# Shaping a minibinder for acyl carrier protein

Acyl carrier protein is a small, acidic protein that carries growing chains during fatty acid synthesis. Our target comes from Pseudomonadota, and the binder is a helical minibinder of 94 residues.

Target sequence: MASNYDDILQKLNEHLKQFCPPEIEITPDTDLINQLAIDSVKLLNLVMEIEDEFDISVPLNALADVQTVHELANLIHQIKSAQ

Starting binder: HLSGKQRKALGEALKVLIKAPSDMAAIIRLGNVVQNFSEKELKAIKDMLIDYYEAEKKIAEDPAEAEEMMSFAAQVMPFFEHYARRRAREAANQ

Here is the predicted structure of the unmutated complex.
Amino acid sequence: MASNYDDILQKLNEHLKQFCPPEIEITPDTDLINQLAIDSVKLLNLVMEIEDEFDISVPLNALADVQTVHELANLIHQIKSAQ
Amino acid sequence: HLSGKQRKALGEALKVLIKAPSDMAAIIRLGNVVQNFSEKELKAIKDMLIDYYEAEKKIAEDPAEAEEMMSFAAQVMPFFEHYARRRAREAANQ
Repeated sequence: MASNYDDILQKLNEHLKQFCPPEIEITPDTDLINQLAIDSVKLLNLVMEIEDEFDISVPLNALADVQTVHELANLIHQIKSAQ
Repeated sequence: HLSGKQRKALGEALKVLIKAPSDMAAIIRLGNVVQNFSEKELKAIKDMLIDYYEAEKKIAEDPAEAEEMMSFAAQVMPFFEHYARRRAREAANQ
């Protein structure tokens, strides 16, 4: 079985901290674009890290429905569970 | 080597991304183009980007514009190399 959601969320938060100022608190409701200011290159880097961390392939078109940290963690969980 | 269709689609996706680097839709477009490329096709992207850069240099009105395109291409090369490594890893696990 794939990693559980809480483990995914914790690891995802570790990767996200590299993209934000240290004073920003990352929560599951944090908006990836508007609050973390992740641009296109940073998003590509994040996707690369996620794919290596969780050994998955992320269909980038699935990101169209992802706005928050929670939604990204949920997408990762769904992909991992379908393995 | 990339097919003519693959080269055209990739070039258009990169042009959109260069002009709108903070646009999620541009990222998704690039992902849709390359997500099914084989390891060999992903490795061929470097040569395609060199050809693209040389072609854009010929038509650019401002030399800084062509250099911006090349600088951006260099930033996205690790992404294509990452996918090539993943394809190789997946093949080895089969």

The site on the target has a hydrophobic patch made of V41, L43, L44, V47, M48, L60 and A64, bordered by the polar S40, N45 and N61. Beside it, the target's acidic E51 and D52 lead into a loop containing D55, I56, S57 and V58.

All the structures and binding effects described here are computed predictions, not laboratory measurements. Each step applies edits to the running best, which at first is the starting binder.

## Step 1: P21F + M24W

The predicted affinity of the P21F + M24W variant comes out behind the running best. Binder P21 sits in a loop and hydrogen-bonds through its backbone to target S40, while M24, on binder helix 2, rests against target I33, L43 and L63. The variant cannot be placed reliably, so its contacts are unknown. Two large rings may crowd this corner, or losing proline may loosen the loop.

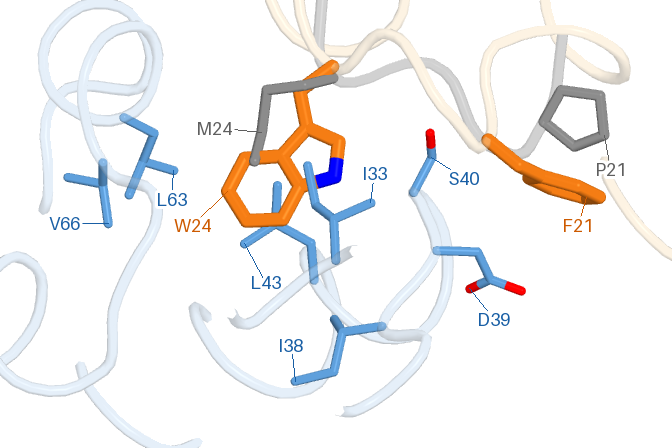
M24W and P21F near target I33, S40, L43 and L63, with old side chains in gray, new ones in orange and target residues in blue. In every panel, a dashed line is a polar contact in that particular model; some don't hold up in repeat predictions, and the text doesn't count them.

## Step 2: I28T + N32L + R86N

The binder with I28T + N32L + R86N is expected to bind less avidly than the running best. On binder helix 2, I28 meets target N61 and A64, and N32 grazes target N61. On helix 4, R86 forms salt bridges with target D52 and D55 and hydrogen-bonds to the backbone of target E51 and I56. No dependable complex emerges, but asparagine plausibly lacks the reach and charge for that job.

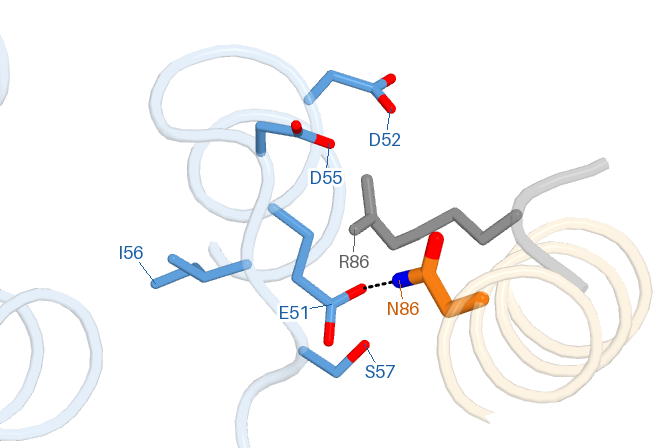
R86N beside target E51, D52, D55 and I56.

## Step 3: F79W + R86M

With F79W + R86M in place, modelled binding is weaker than for the running best. F79, on binder helix 4, nestles among target L44, M48 and L60, where tryptophan may be too bulky. Methionine keeps much of R86's length but cannot form its salt bridges. The variant's placement is uncertain, and either edit could be responsible.

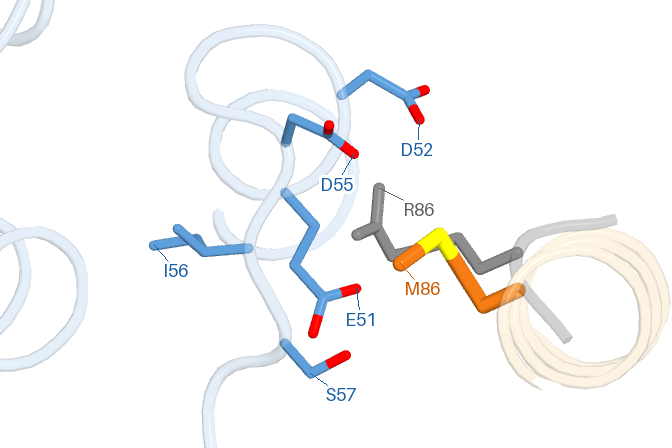
R86M with target E51, D52, D55 and I56.

## Step 4: S22L + R86E

With S22L + R86E, this binder is predicted to grip the target far worse. Binder loop residue S22 only brushes target D39 and S40, so it has little contact to lose. Glutamate at 86, however, puts a negative charge where arginine paired with target D52 and D55. Repulsion is a reasonable inference, although there is no trustworthy structure to confirm it.

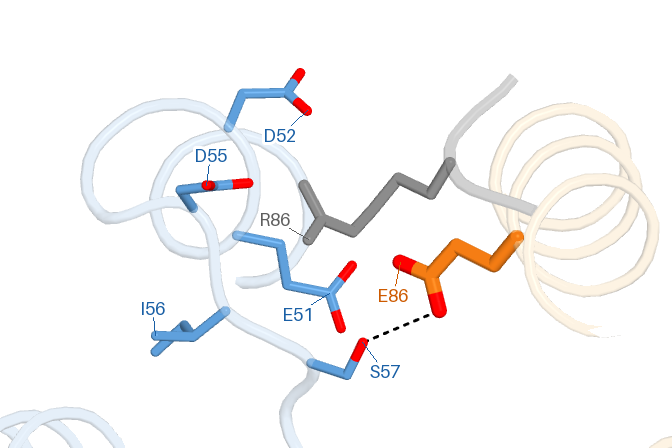
R86E near target E51, D52 and D55.

## Step 5: A9E + L17F + H82R

A9E + L17F + H82R is flagged by the prediction as probably looser than the running best. On binder helix 1, A9 has no consistent target contact and L17 touches target S40. H82, on binder helix 4, lies against target M48 and hydrogen-bonds to target E51. Arginine might seem suited to these acidic surroundings, but it may fit less neatly than the compact ring. Its contacts remain unresolved.

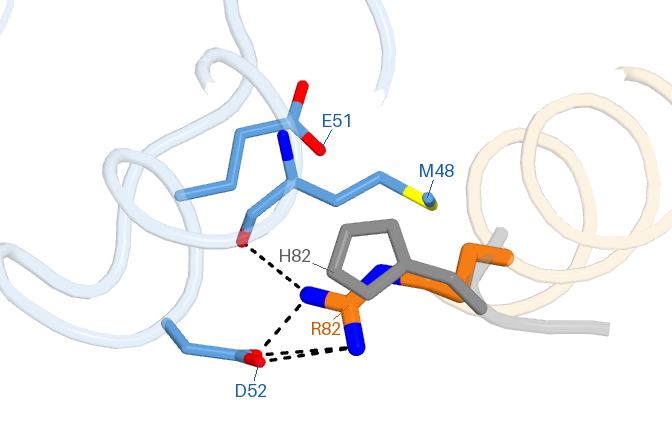
H82R beside target M48, E51 and D52.

## Step 6: F72W + R86Y

Set against the running best, the computed affinity of F72W + R86Y falls far behind. F72, on binder helix 4, leans on target V41, and tryptophan needs more room there. Tyrosine at 86 can donate a hydrogen bond, but a rigid, neutral ring seems a poor substitute for arginine among acids. The variant finds no convincing position on the target.

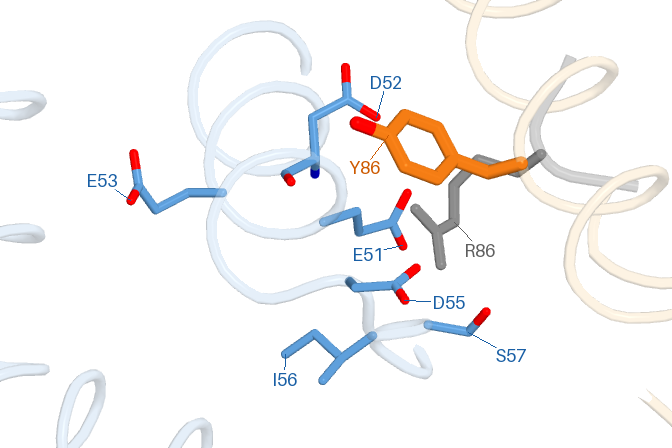
R86Y, with the variant laid onto the earlier design's pose, near target E51, D52, E53 and D55.

## Step 7: V76A + H82I

The binder with V76A + H82I is expected to bind far less avidly than the running best. V76, on binder helix 4, contacts target L44, and alanine offers less surface to cover it. Isoleucine at 82 cannot reproduce histidine's hydrogen bond to target E51. Both losses could matter, though the new arrangement is too uncertain to read.

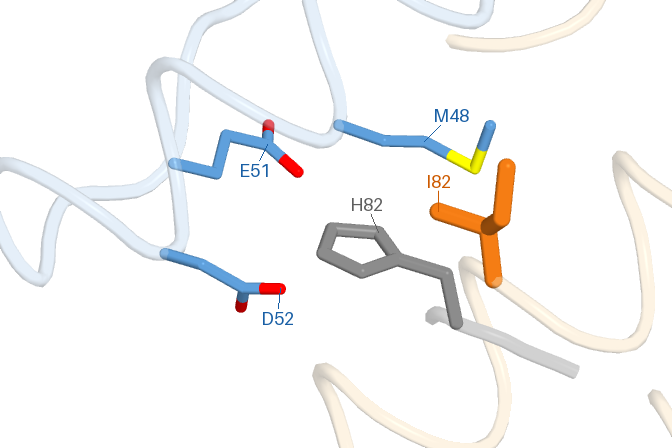
H82I, with the variant overlaid on the earlier design's pose, beside target M48, E51 and D52.

## Step 8: M24F + H82I

With M24F + H82I in place, predicted binding is much weaker than for the running best. A stiff ring replaces the flexible methionine beside target I33, L43 and L63, and no reliable complex results. H82I now appears in two large losses with different partners, which casts suspicion on it without isolating its effect.

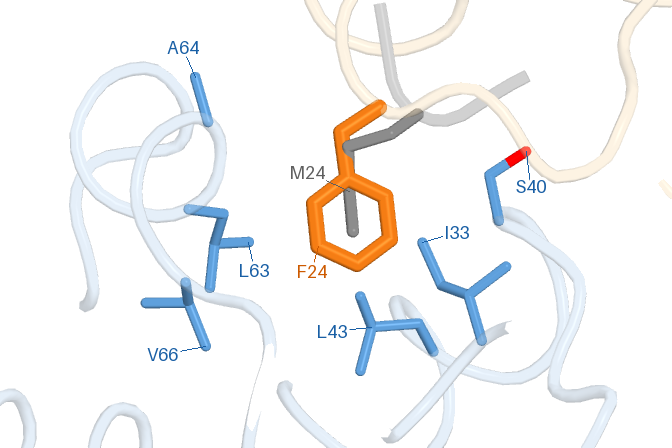
M24F among target I33, L43, L63 and A64.

## Step 9: S22D + I27D + Y83E

With S22D + I27D + Y83E, the modelled grip is far worse. I27, on binder helix 2, sits against target S40, L43 and L44, where burying aspartate would probably be costly. Binder Y83, on helix 4, skims target E51 and V58, so glutamate there could set acid against acid. Binder S22 has only light contacts to lose. The variant's own contacts cannot be established.

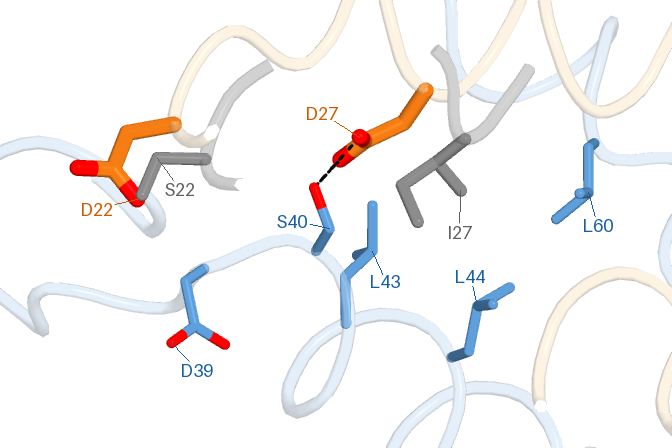
I27D and S22D near target D39, S40, L43 and L44.

## Step 10: F72K + Y83H

The prediction flags F72K + Y83H as probably tighter, making it the new running best. Where tyrosine made only glancing contact, binder H83 rests against target E51 and hydrogen-bonds to it. Binder K72 keeps just a trace of the contact with target V41.

Elsewhere, binder F79 gains target V47, binder F80 reaches target L60, and binder H82 adds a hydrogen bond to target D52, while binder P21, M24 and I27 each give up some contact. The interface seems to shift toward helix 4. Both edits carry forward, and neither can take sole credit.

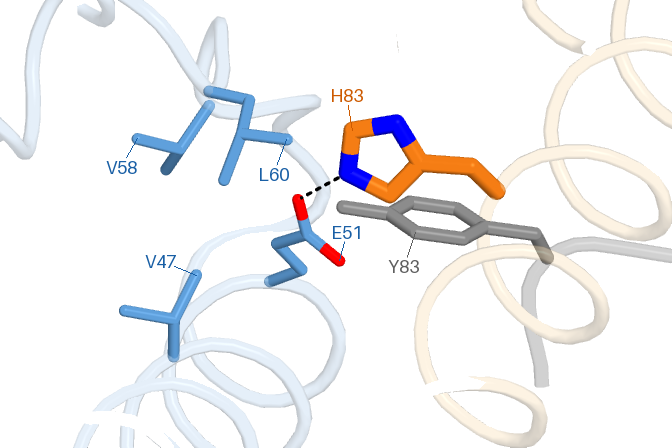
Y83H with target V47, E51, V58 and L60.

## Step 11: M24N + Q75M + H82M

The predicted affinity of M24N + Q75M + H82M comes out far behind the running best. Before the edits, binder M24 touches target S40 and A64, binder Q75 on helix 4 meets target V41, and binder H82 hydrogen-bonds to target E51 and D52. Methionine cannot donate those bonds, and asparagine at 24 sacrifices hydrophobic surface. Without a settled structure, these remain possible explanations.

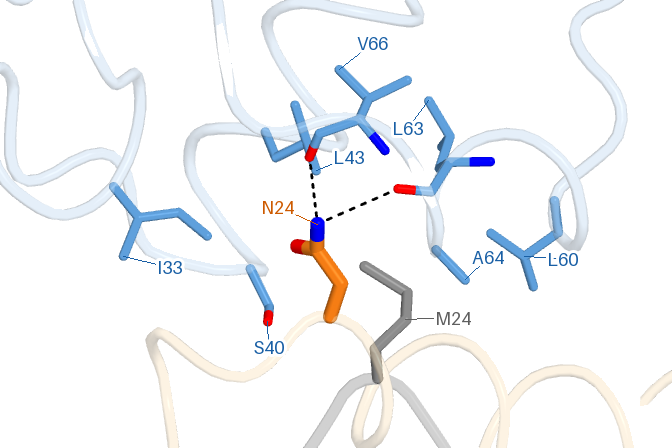
M24N near target S40, L43, L63 and A64.

## Step 12: K72N + F80L

The binder with K72N + F80L is expected to bind much less avidly than the running best. Leucine may not reach target L60 as F80 does from binder helix 4, and asparagine at 72 removes a positive charge near an acidic protein. Still, binder K72 hardly meets target V41 and the variant has no clear placement, so the contacts do not explain so large a drop.

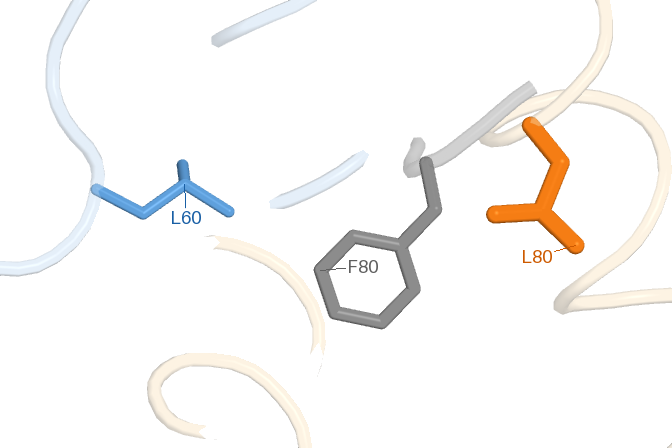
F80L beside target L60.

## Step 13: S22H + F79R

With S22H + F79R in place, computed binding is weaker than for the running best. Binder R79 still touches target L44 and M48, and adds a salt bridge to target E51 and a hydrogen bond to the backbone of target V58. But it loses phenylalanine's contacts with target V47 and L60.

Binder position 22 trades its hydrogen bond to target S40 for contact with target D39, and binder H83 loses its bond to target E51. The new polar links apparently fail to repay these losses.

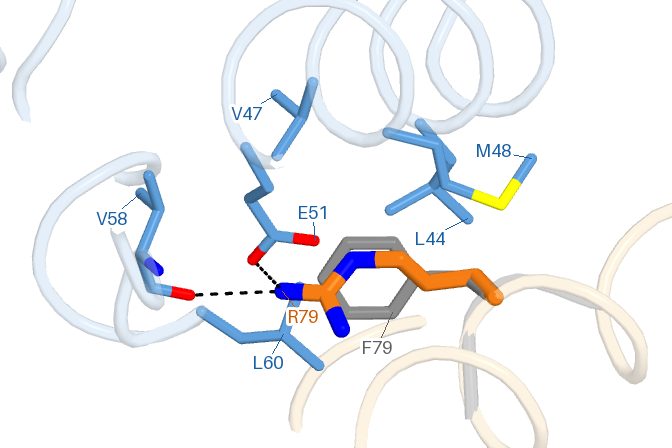
F79R among target L44, V47, M48, E51, V58 and L60.

## Step 14: L17F + S22D + H83K

With L17F + S22D + H83K, this binder is predicted to grip far better, and it becomes the running best. Binder K83 replaces histidine's hydrogen bond to target E51 with a salt bridge and also bonds to the backbone of target V58, a natural role for a long, positive side chain.

Binder D22 keeps the backbone hydrogen bond to target S40, binder N32 gains a bond to target N61, and binder position 17 has no stable contact before or after. Lysine is the most visible explanation, but all three edits arrive together.

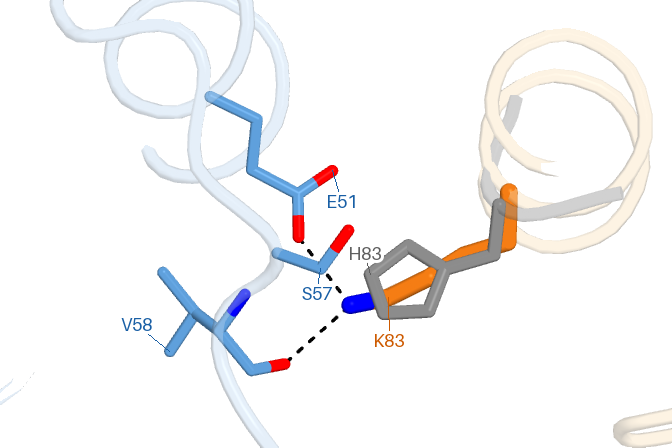
H83K beside target E51, S57 and V58.

## Step 15: D22S + K83H

D22S + K83H registers in the prediction as probably looser than the running best. Binder H83 returns to hydrogen-bonding with target E51, giving up the salt bridge and the link to target V58. Binder S22 retains the backbone bond to target S40. Since binder F17 stays, the comparison suggests that binder D22, K83 or both contribute to the previous gain.

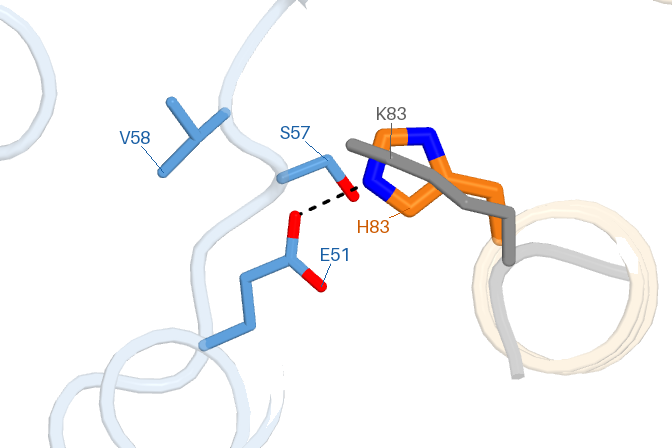
K83H near target E51, S57 and V58.

## Step 16: H82L + R89T

The modelled affinity of H82L + R89T lands far behind the running best. Binder L82 preserves contact with target M48 but loses the hydrogen bond to target E51. Position 89, on binder helix 4, has no persistent contact in either version. Nearby, binder R86 loses contacts with target D55, I56 and S57, suggesting that the disturbance spreads along the polar edge.

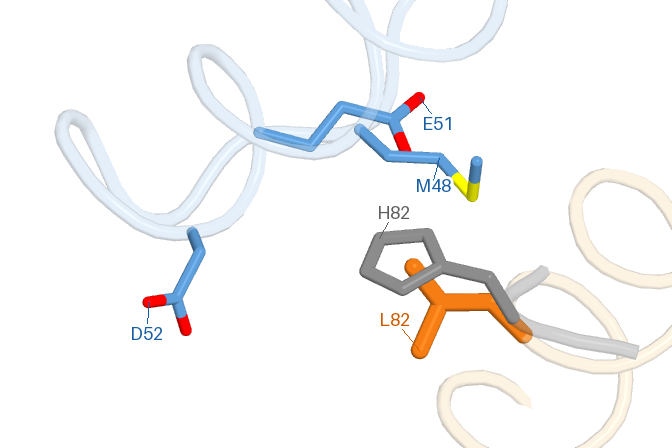
H82L with target M48, E51 and D52.

## Step 17: P78E + K83H

The binder with P78E + K83H is expected to bind more avidly than the running best, and takes its place. Binder H83 again swaps lysine's links for a hydrogen bond to target E51, while binder position 78 only grazes target M48 before and after. Binder Q75 gains a hydrogen bond to target N45, and binder I27 and K72 settle against target L60 and V41, respectively.

Proline interrupts a helix's backbone hydrogen bonding, so removing it may help helix 4 sit better. K83H appears in both a loss and a gain, which suggests that its companion edits matter.

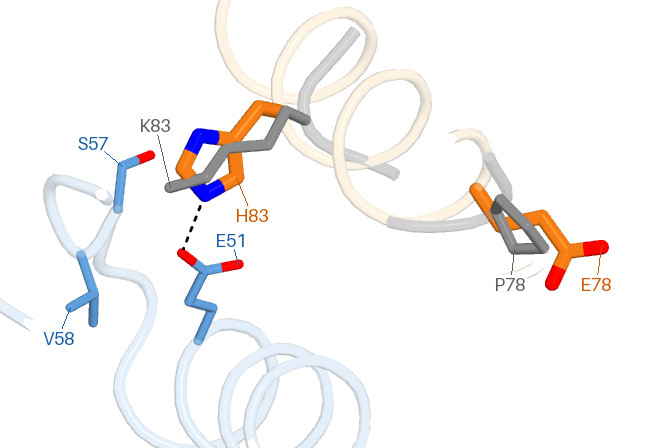
K83H and P78E, shown with target E51, S57 and V58.

## Step 18: Q6E + V33A

With Q6E + V33A in place, predicted binding is about the same as for the running best, so neither edit is kept. Position 6 on binder helix 1 and position 33 on helix 2 make no lasting target contact in either form, which fits the neutral result.

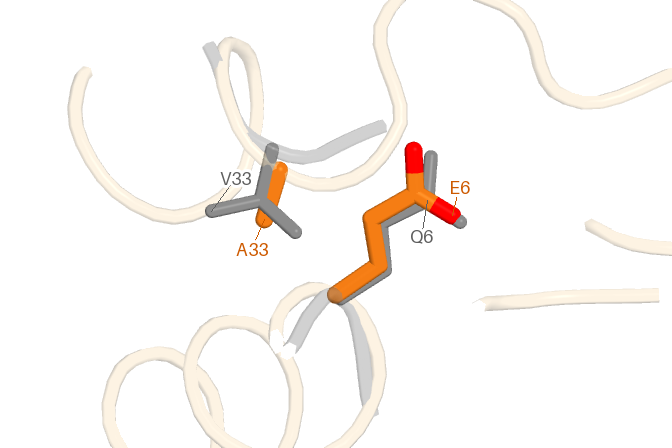
Q6E and V33A, with no target residue close enough to be drawn.

## The overall best design

The binder from step 17 is the overall best, with far stronger predicted binding than the start and a confidently modelled interface. Its net edits are L17F + S22D + F72K + P78E + Y83H.

Final binder: HLSGKQRKALGEALKVFIKAPDDMAAIIRLGNVVQNFSEKELKAIKDMLIDYYEAEKKIAEDPAEAEEMMSKAAQVMEFFEHHARRRAREAANQ

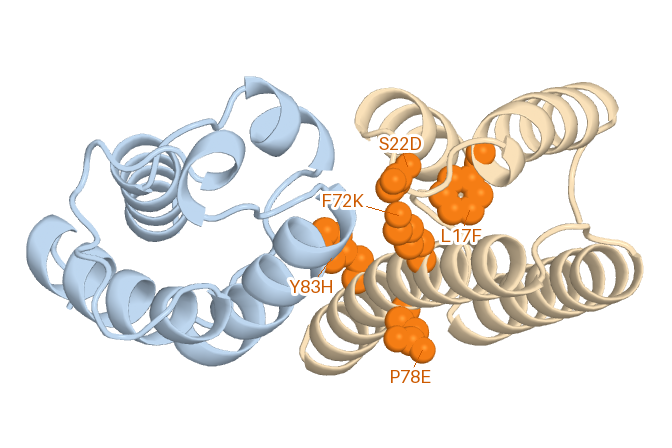
The whole final complex, with the target in pale blue, the binder in pale orange and side chains that differ from the start as orange spheres.

## What this target wants from a binder

The predictions favor close hydrophobic cover over target L44, V47, M48 and L60. Binder F79 supplies much of it, supported by V76 and F80 on helix 4 and I27 and I28 on helix 2. At the rim, binder M24 and the backbone of D22 meet target S40, binder K72 and Q75 lie against target V41, and that glutamine hydrogen-bonds to target N45.

Along the acidic edge, they favor hydrogen-bond donors and well-placed positive charge. Binder H82 combines contact with target M48 and bonds to target E51 and D52. Binder R86 engages the target loop from D55 to S57, with binder R89 adding a salt bridge to target D55. Every variant replacing binder H82 or R86 fares worse, although always alongside other edits. Binder position 83 is more flexible, with histidine and lysine each engaging target E51 in improved designs.

The predictions argue against charge at binder positions 27 and 79, bulky rings at 24, smaller side chains at 76 and 80, and acids at 83 and 86. They also lean toward replacing the proline at 78, in the helix that spans both the hydrophobic patch and the acidic edge.